The nanobody covered a largely nonpolar patch on a gammaproteobacterial transcription-repair-coupling factor, made up of one face of a helix, the neighboring strands and the loops between them. Nothing was measured in the lab: the structures were predicted, and each effect was judged from the computed quality of the interface.

Target sequence: MYKRIASVADNEELDELKVELIDRFGLLPDAAKHLLAVSQMKLRGRALKVKKVEAHDKGGYIEFYPDADINPAFLVNLLQAQPTKFAMEGPTKFKFMEALTDRRQRLSYLNNMLDEFEANRLPNS

Starting nanobody: QVQLVESGGGLVQAGGSLRLSCAASGATSSLLVMTWFRQAPGKEREFVAAVYLPVGFTTYLPSVKGRFTISRDNAKNTVYLQMSSLKPEDTAVYYCGGGRGSRGNFFARADYWGQGTQVTVSS

Residues are numbered sequentially along each chain, without an antibody numbering scheme. In the starting model, Tyr52 and Phe57 of the binder's CDR2 lay against the target helix, while Phe106 of CDR3 reached among the target's Phe64, Ile70, Leu75, Met88 and Thr92. The binder's Thr59 and Tyr60 hydrogen-bonded to the backbone of target Gly90, and its framework residues Phe47 and Pro62 rested against the target's Glu89 to Pro91 stretch.

## Design 1: Y52R

With Y52R in CDR2, predicted affinity fell sharply from that of the starting design. The binder's Tyr52 had covered Pro72, Ala73 and Val76 on the target helix, and the arginine variant could not be placed reliably. Those small nonpolar residues offer a surface for a flat ring but no partner for a positive charge, which probably explains the loss. The starting design remained the current lead.

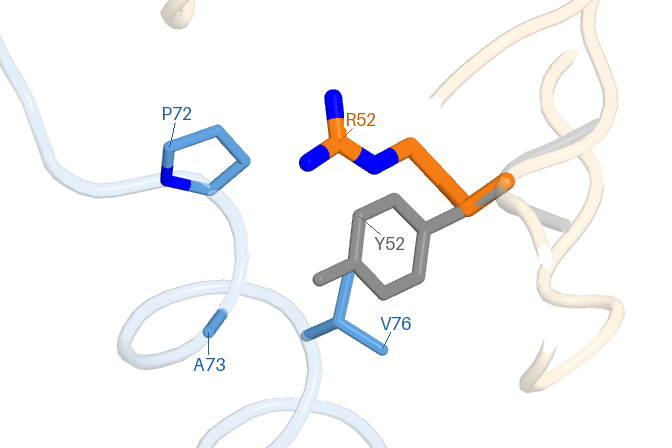
Y52R overlaid on the earlier pose near target Pro72, Ala73 and Val76, with the old side chain gray, the new one orange and target residues blue. Each close-up shows one of several predicted models, with close polar atoms joined by dashes; the description keeps to bonds found in a majority of the models.

## Design 2: V55Y

V55Y, also in CDR2, scored below the current lead and was dropped. The binder's Val55 had only grazed target Val76 and Gln80, and with tyrosine there the model settled on no dependable complex. A large, rigid ring may have been hard to accommodate beside the helix.

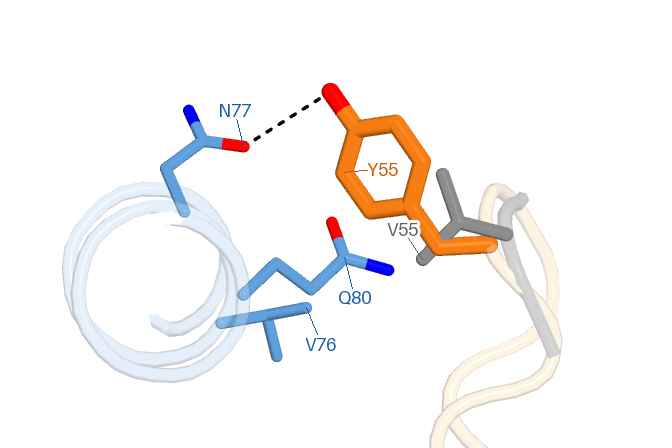
V55Y beside target Val76, Asn77 and Gln80.

## Design 3: V55L

V55L left predicted affinity essentially unchanged. Leucine made fuller contact with target Val76 than valine had, and its backbone hydrogen-bonded to target Gln80. Elsewhere, the binder's Phe106 lost its contact with target Phe64. The gains and the loss may have offset each other, and the current lead kept its valine.

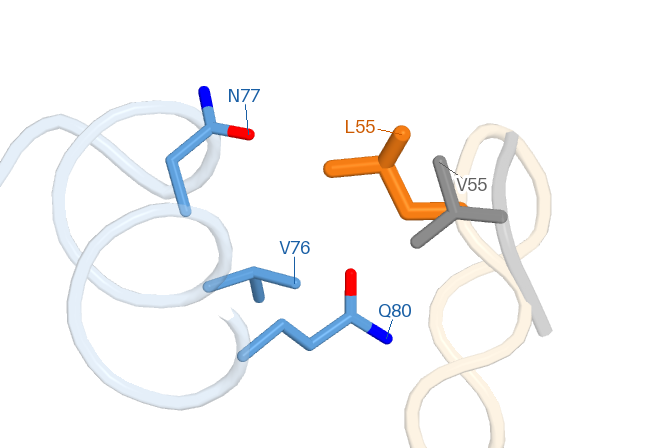
V55L with target Val76, Asn77 and Gln80.

## Design 4: F57R

The CDR2 mutation F57R was computed to be strongly unfavorable. The binder's Phe57 had bridged Val76 and Leu79 of the target helix and Met88 of a target strand, whereas the arginine variant had no credible binding mode. Burying a charge against these hydrophobic residues would likely be costly, as would losing the ring. Phe57 stayed.

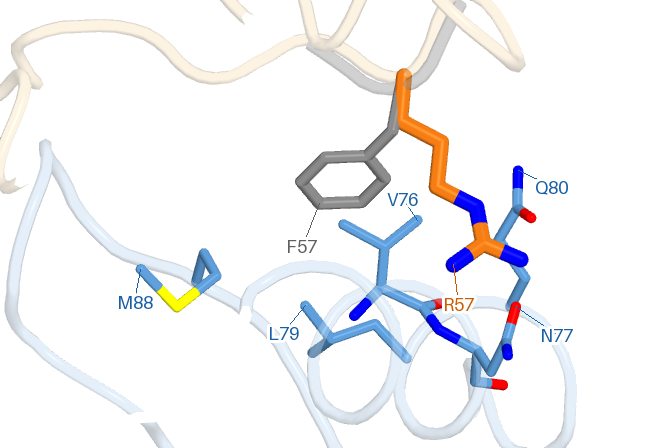
F57R superposed on the earlier pose, with target Val76, Asn77, Leu79, Gln80 and Met88.

## Design 5: F106S

The design carrying F106S in CDR3 was predicted to bind far worse and was discarded. The binder's Phe106 had filled the pocket lined by target Phe64, Ile70, Leu75, Met88 and Thr92. With serine, the predicted arrangement became uncertain. Such a short, polar side chain presumably left the loop too little nonpolar surface to hold against the target.

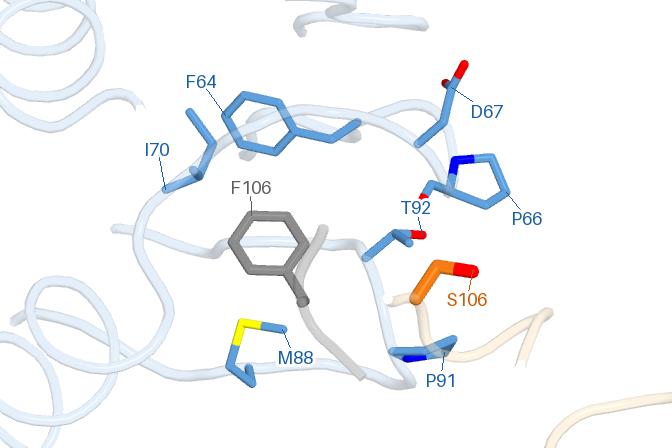
F106S overlaid on the earlier pose among target Phe64, Pro66, Asp67, Ile70, Met88, Pro91 and Thr92.

## Design 6: R103I

R103I, another CDR3 mutation, scored far below the current lead. The binder's Arg103 had merely brushed target Leu122, yet the isoleucine variant could not be docked with confidence. So faint a contact does not explain so large an effect. The starting design was retained.

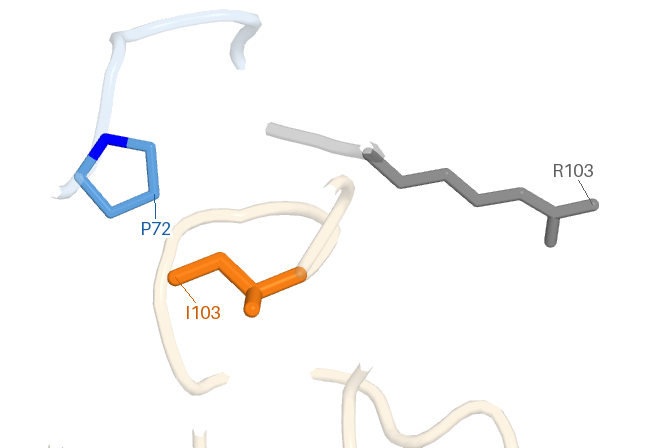
R103I superposed on the earlier pose near target Pro72.

## Design 7: F106M

Predicted affinity increased with F106M in CDR3. Methionine lay against target Pro72 and gave up the pocket contacts that phenylalanine had made. Its neighbors in the binder gained hydrogen bonds: the Gly104 backbone to target Asp69, and Asn105 to the backbones of target Pro66 and Pro91. The loop appeared to have reseated, perhaps because methionine is flexible while keeping the hydrophobic bulk that serine lacked. This design became the current lead.

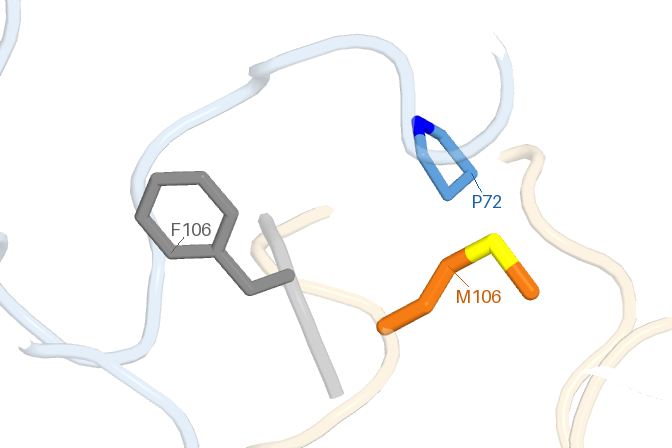
F106M beside target Pro72, with the old binder laid onto the new pose.

## Design 8: R103V

Adding R103V to the Met106 design was computed to be unfavorable. The binder's Arg103 had been in marginal contact with target Asp69 and Leu122, and valine was similarly peripheral, near target Leu122 and Ser125. However, the hydrogen bonds just gained by the binder's Gly104 and Asn105 disappeared. Arginine may have helped position the loop, possibly through attraction to the acidic Asp69, and it was kept.

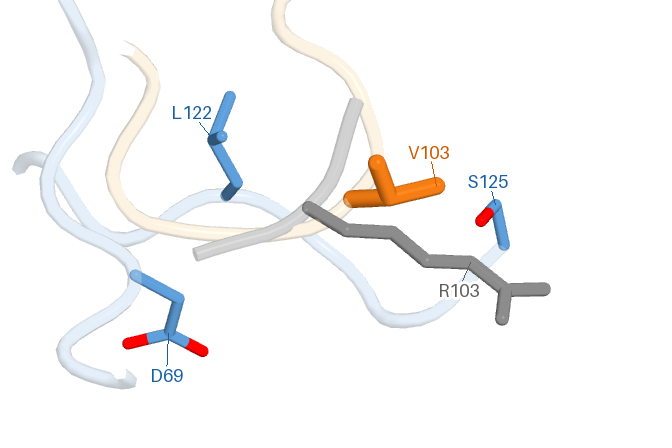
R103V with target Asp69, Leu122 and Ser125.

## Design 9: F57P

F57P caused a large drop in predicted affinity. The contacts of the binder's Phe57 with target Val76, Leu79 and Met88 gave way to a complex too uncertain to interpret. Proline has little reach and restricts the backbone, so it may have both uncovered this patch and distorted CDR2. The current lead was unchanged.

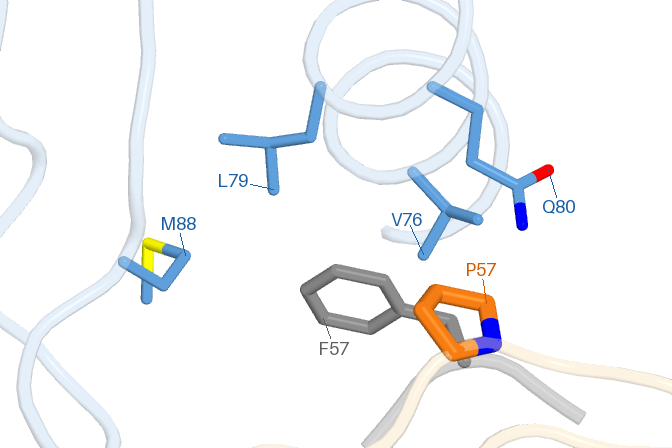
F57P overlaid on the earlier pose, with target Val76, Leu79, Gln80 and Met88.

## Design 10: F57I

With F57I, the nanobody was predicted to bind much worse than the current lead. Isoleucine preserved the nonpolar character of the binder's Phe57, but no trustworthy placement emerged. Together with the arginine and proline results, this suggested that spanning target Val76, Leu79 and Met88 took the breadth of an aromatic ring as well as hydrophobicity. The mutation was not kept.

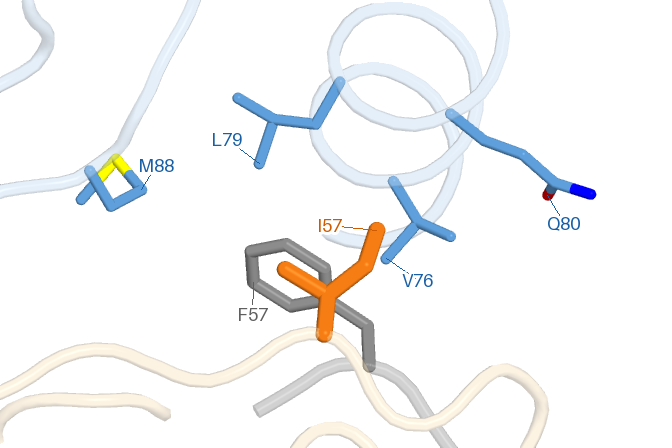
F57I facing target Val76, Leu79, Gln80 and Met88.

## Design 11: V55T

V55T scored above the current lead and replaced it, joining F106M. Where the binder's Val55 had only skimmed target Val76 and Gln80, threonine formed a hydrogen bond to Gln80. The binder's Phe57 also came into contact with that glutamine. Threonine is close to valine in shape but carries a hydroxyl, so this site seemed to reward a compact polar partner more than the extra bulk of leucine or tyrosine.

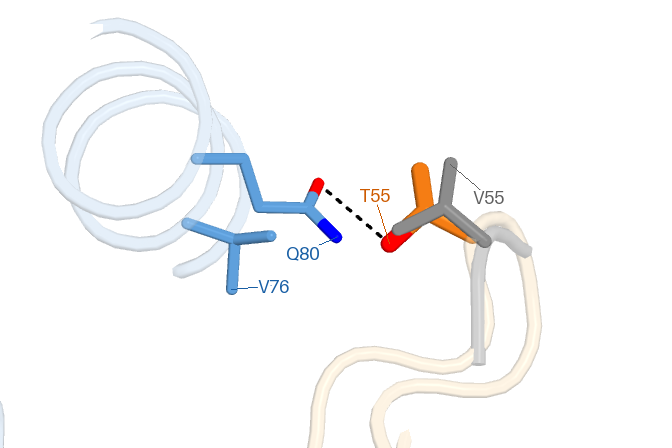
V55T next to target Val76 and Gln80.

## Design 12: N105F

Predicted affinity rose with N105F in CDR3, making this the current lead. The binder's Asn105 had rested on target Pro66, with backbone-to-backbone hydrogen bonds to Pro66 and Ala68 and a further bond to the Pro91 backbone. Phenylalanine lost that last bond but kept the backbone pairing, and it nestled among target Phe64, Pro66, Ile70, Leu75, Met88, Pro91 and Thr92.

Nearby, the binder's Met106 gained contact with target Val76, its Phe107 traded Val76 for Met88, and its Ala108 left target Pro91. The likely benefit was that a ring again filled the pocket once occupied by Phe106, now from the adjacent loop position.

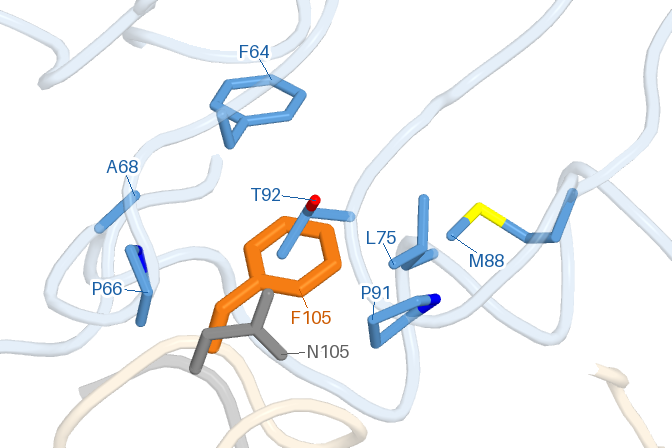
N105F among target Phe64, Pro66, Ala68, Leu75, Met88, Pro91 and Thr92.

## Design 13: R103W

R103W decreased predicted affinity and was not carried forward. Tryptophan made only glancing contact with target Ala68, Ile70 and Pro72, in place of arginine's light touch on Asp69 and Leu122. The binder's Gly104 gained a backbone bond to target Ala68 but lost its bond to Asp69, and Phe105 lost its pairing with target Pro66. Leu32 of CDR1 also parted from target Pro72. As with valine, removing the arginine seemed to disturb the neighboring loop.

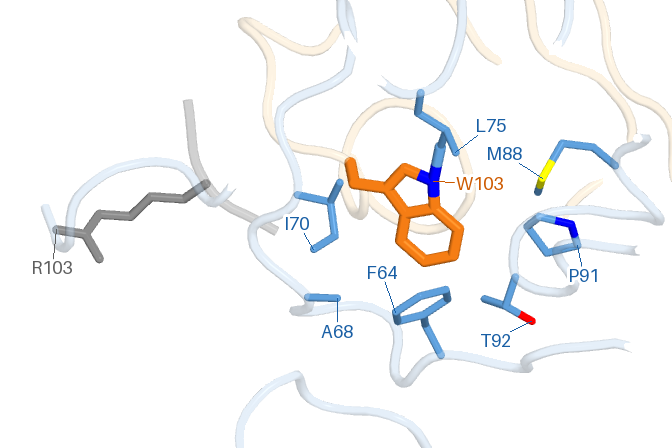
R103W with target Phe64, Ala68, Ile70, Leu75, Met88, Pro91 and Thr92, the old binder laid onto the new pose.

## Design 14: F105V

The F105V design was predicted to bind worse, so Phe105 stayed. Valine only brushed target Ala68, Ile70, Pro72 and Leu122, losing the ring's pocket contacts and the backbone bonds to Pro66 and Ala68. The binder's Met106 came away from target Pro72 and Val76, and its Leu32 from Pro72. New contacts from binder Ala108 to target Pro91 and from binder Arg109 to target Asp67 did not compensate. Valine was probably too short to anchor the loop in the pocket.

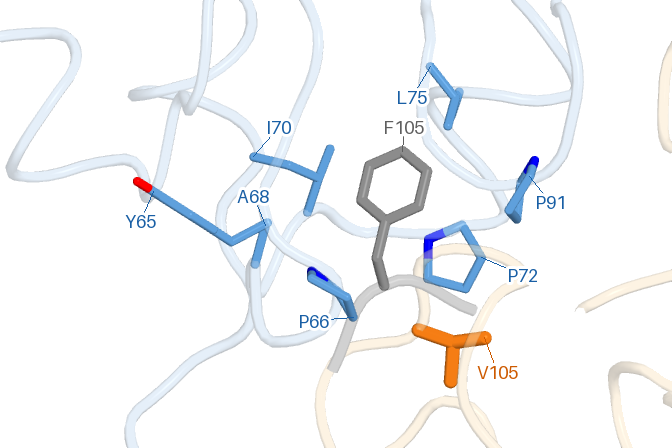
F105V near target Tyr65, Pro66, Ala68, Ile70, Pro72, Leu75 and Pro91.

## Design 15: Y52L

Y52L in CDR2 was computed to be highly unfavorable and was rejected. In the current lead, the binder's Tyr52 lay across target Pro72 and Val76, while the leucine variant yielded no convincing complex. Since both a charged and an aliphatic replacement fared badly, the flat ring itself probably mattered here.

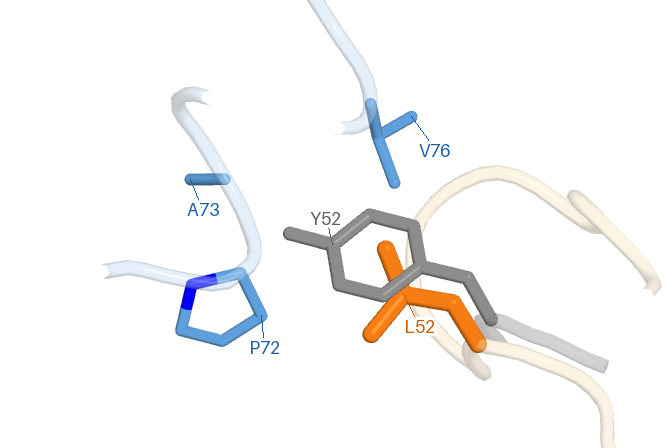
Y52L beside target Pro72, Ala73 and Val76.

## Overall result

The best design was design 12, carrying V55T, N105F and F106M. It scored far above the starting nanobody and had a confidently predicted interface.

Final nanobody: QVQLVESGGGLVQAGGSLRLSCAASGATSSLLVMTWFRQAPGKEREFVAAVYLPTGFTTYLPSVKGRFTISRDNAKNTVYLQMSSLKPEDTAVYYCGGGRGSRGFMFARADYWGQGTQVTVSS

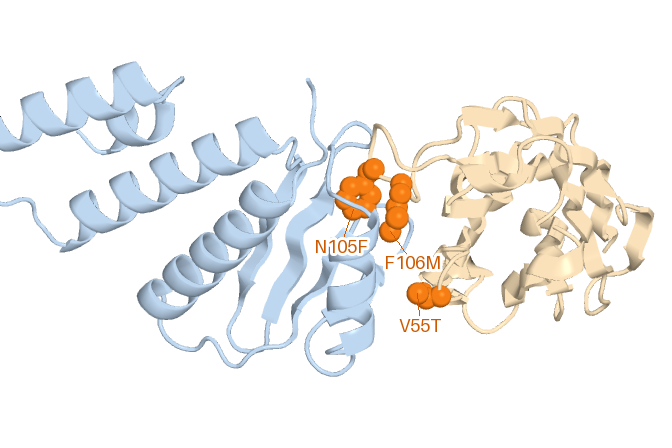
The whole final complex, with the target pale blue, the binder pale orange and side chains that differ from the start as orange spheres.

## What the predictions favored

The predictions favored aromatic side chains at the main nonpolar sites: binder Tyr52 over target Pro72 and Val76, Phe57 across target Val76, Leu79 and Met88, and Phe105 in the pocket around target Phe64, Ile70, Leu75 and Met88. Beside that pocket, they preferred a flexible hydrophobic residue, Met106, which ended up against the target helix.

Polar contacts complemented this core. A small hydrogen-bonding residue at binder position 55 suited target Gln80, and the CDR3 backbone bonded to target Pro66, Ala68 and Asp69. The bonds from binder Thr59 and Tyr60 to target Gly90 were present in both the starting and final models, though those positions went untested.

The changes to avoid, by these predictions, were arginine or aliphatic replacements at binder positions 52 and 57, a bulky ring at 55, valine at 105 and serine at 106. Arg103 was also best left in place, since every hydrophobic substitute lowered predicted affinity despite its sparse direct contact with the target.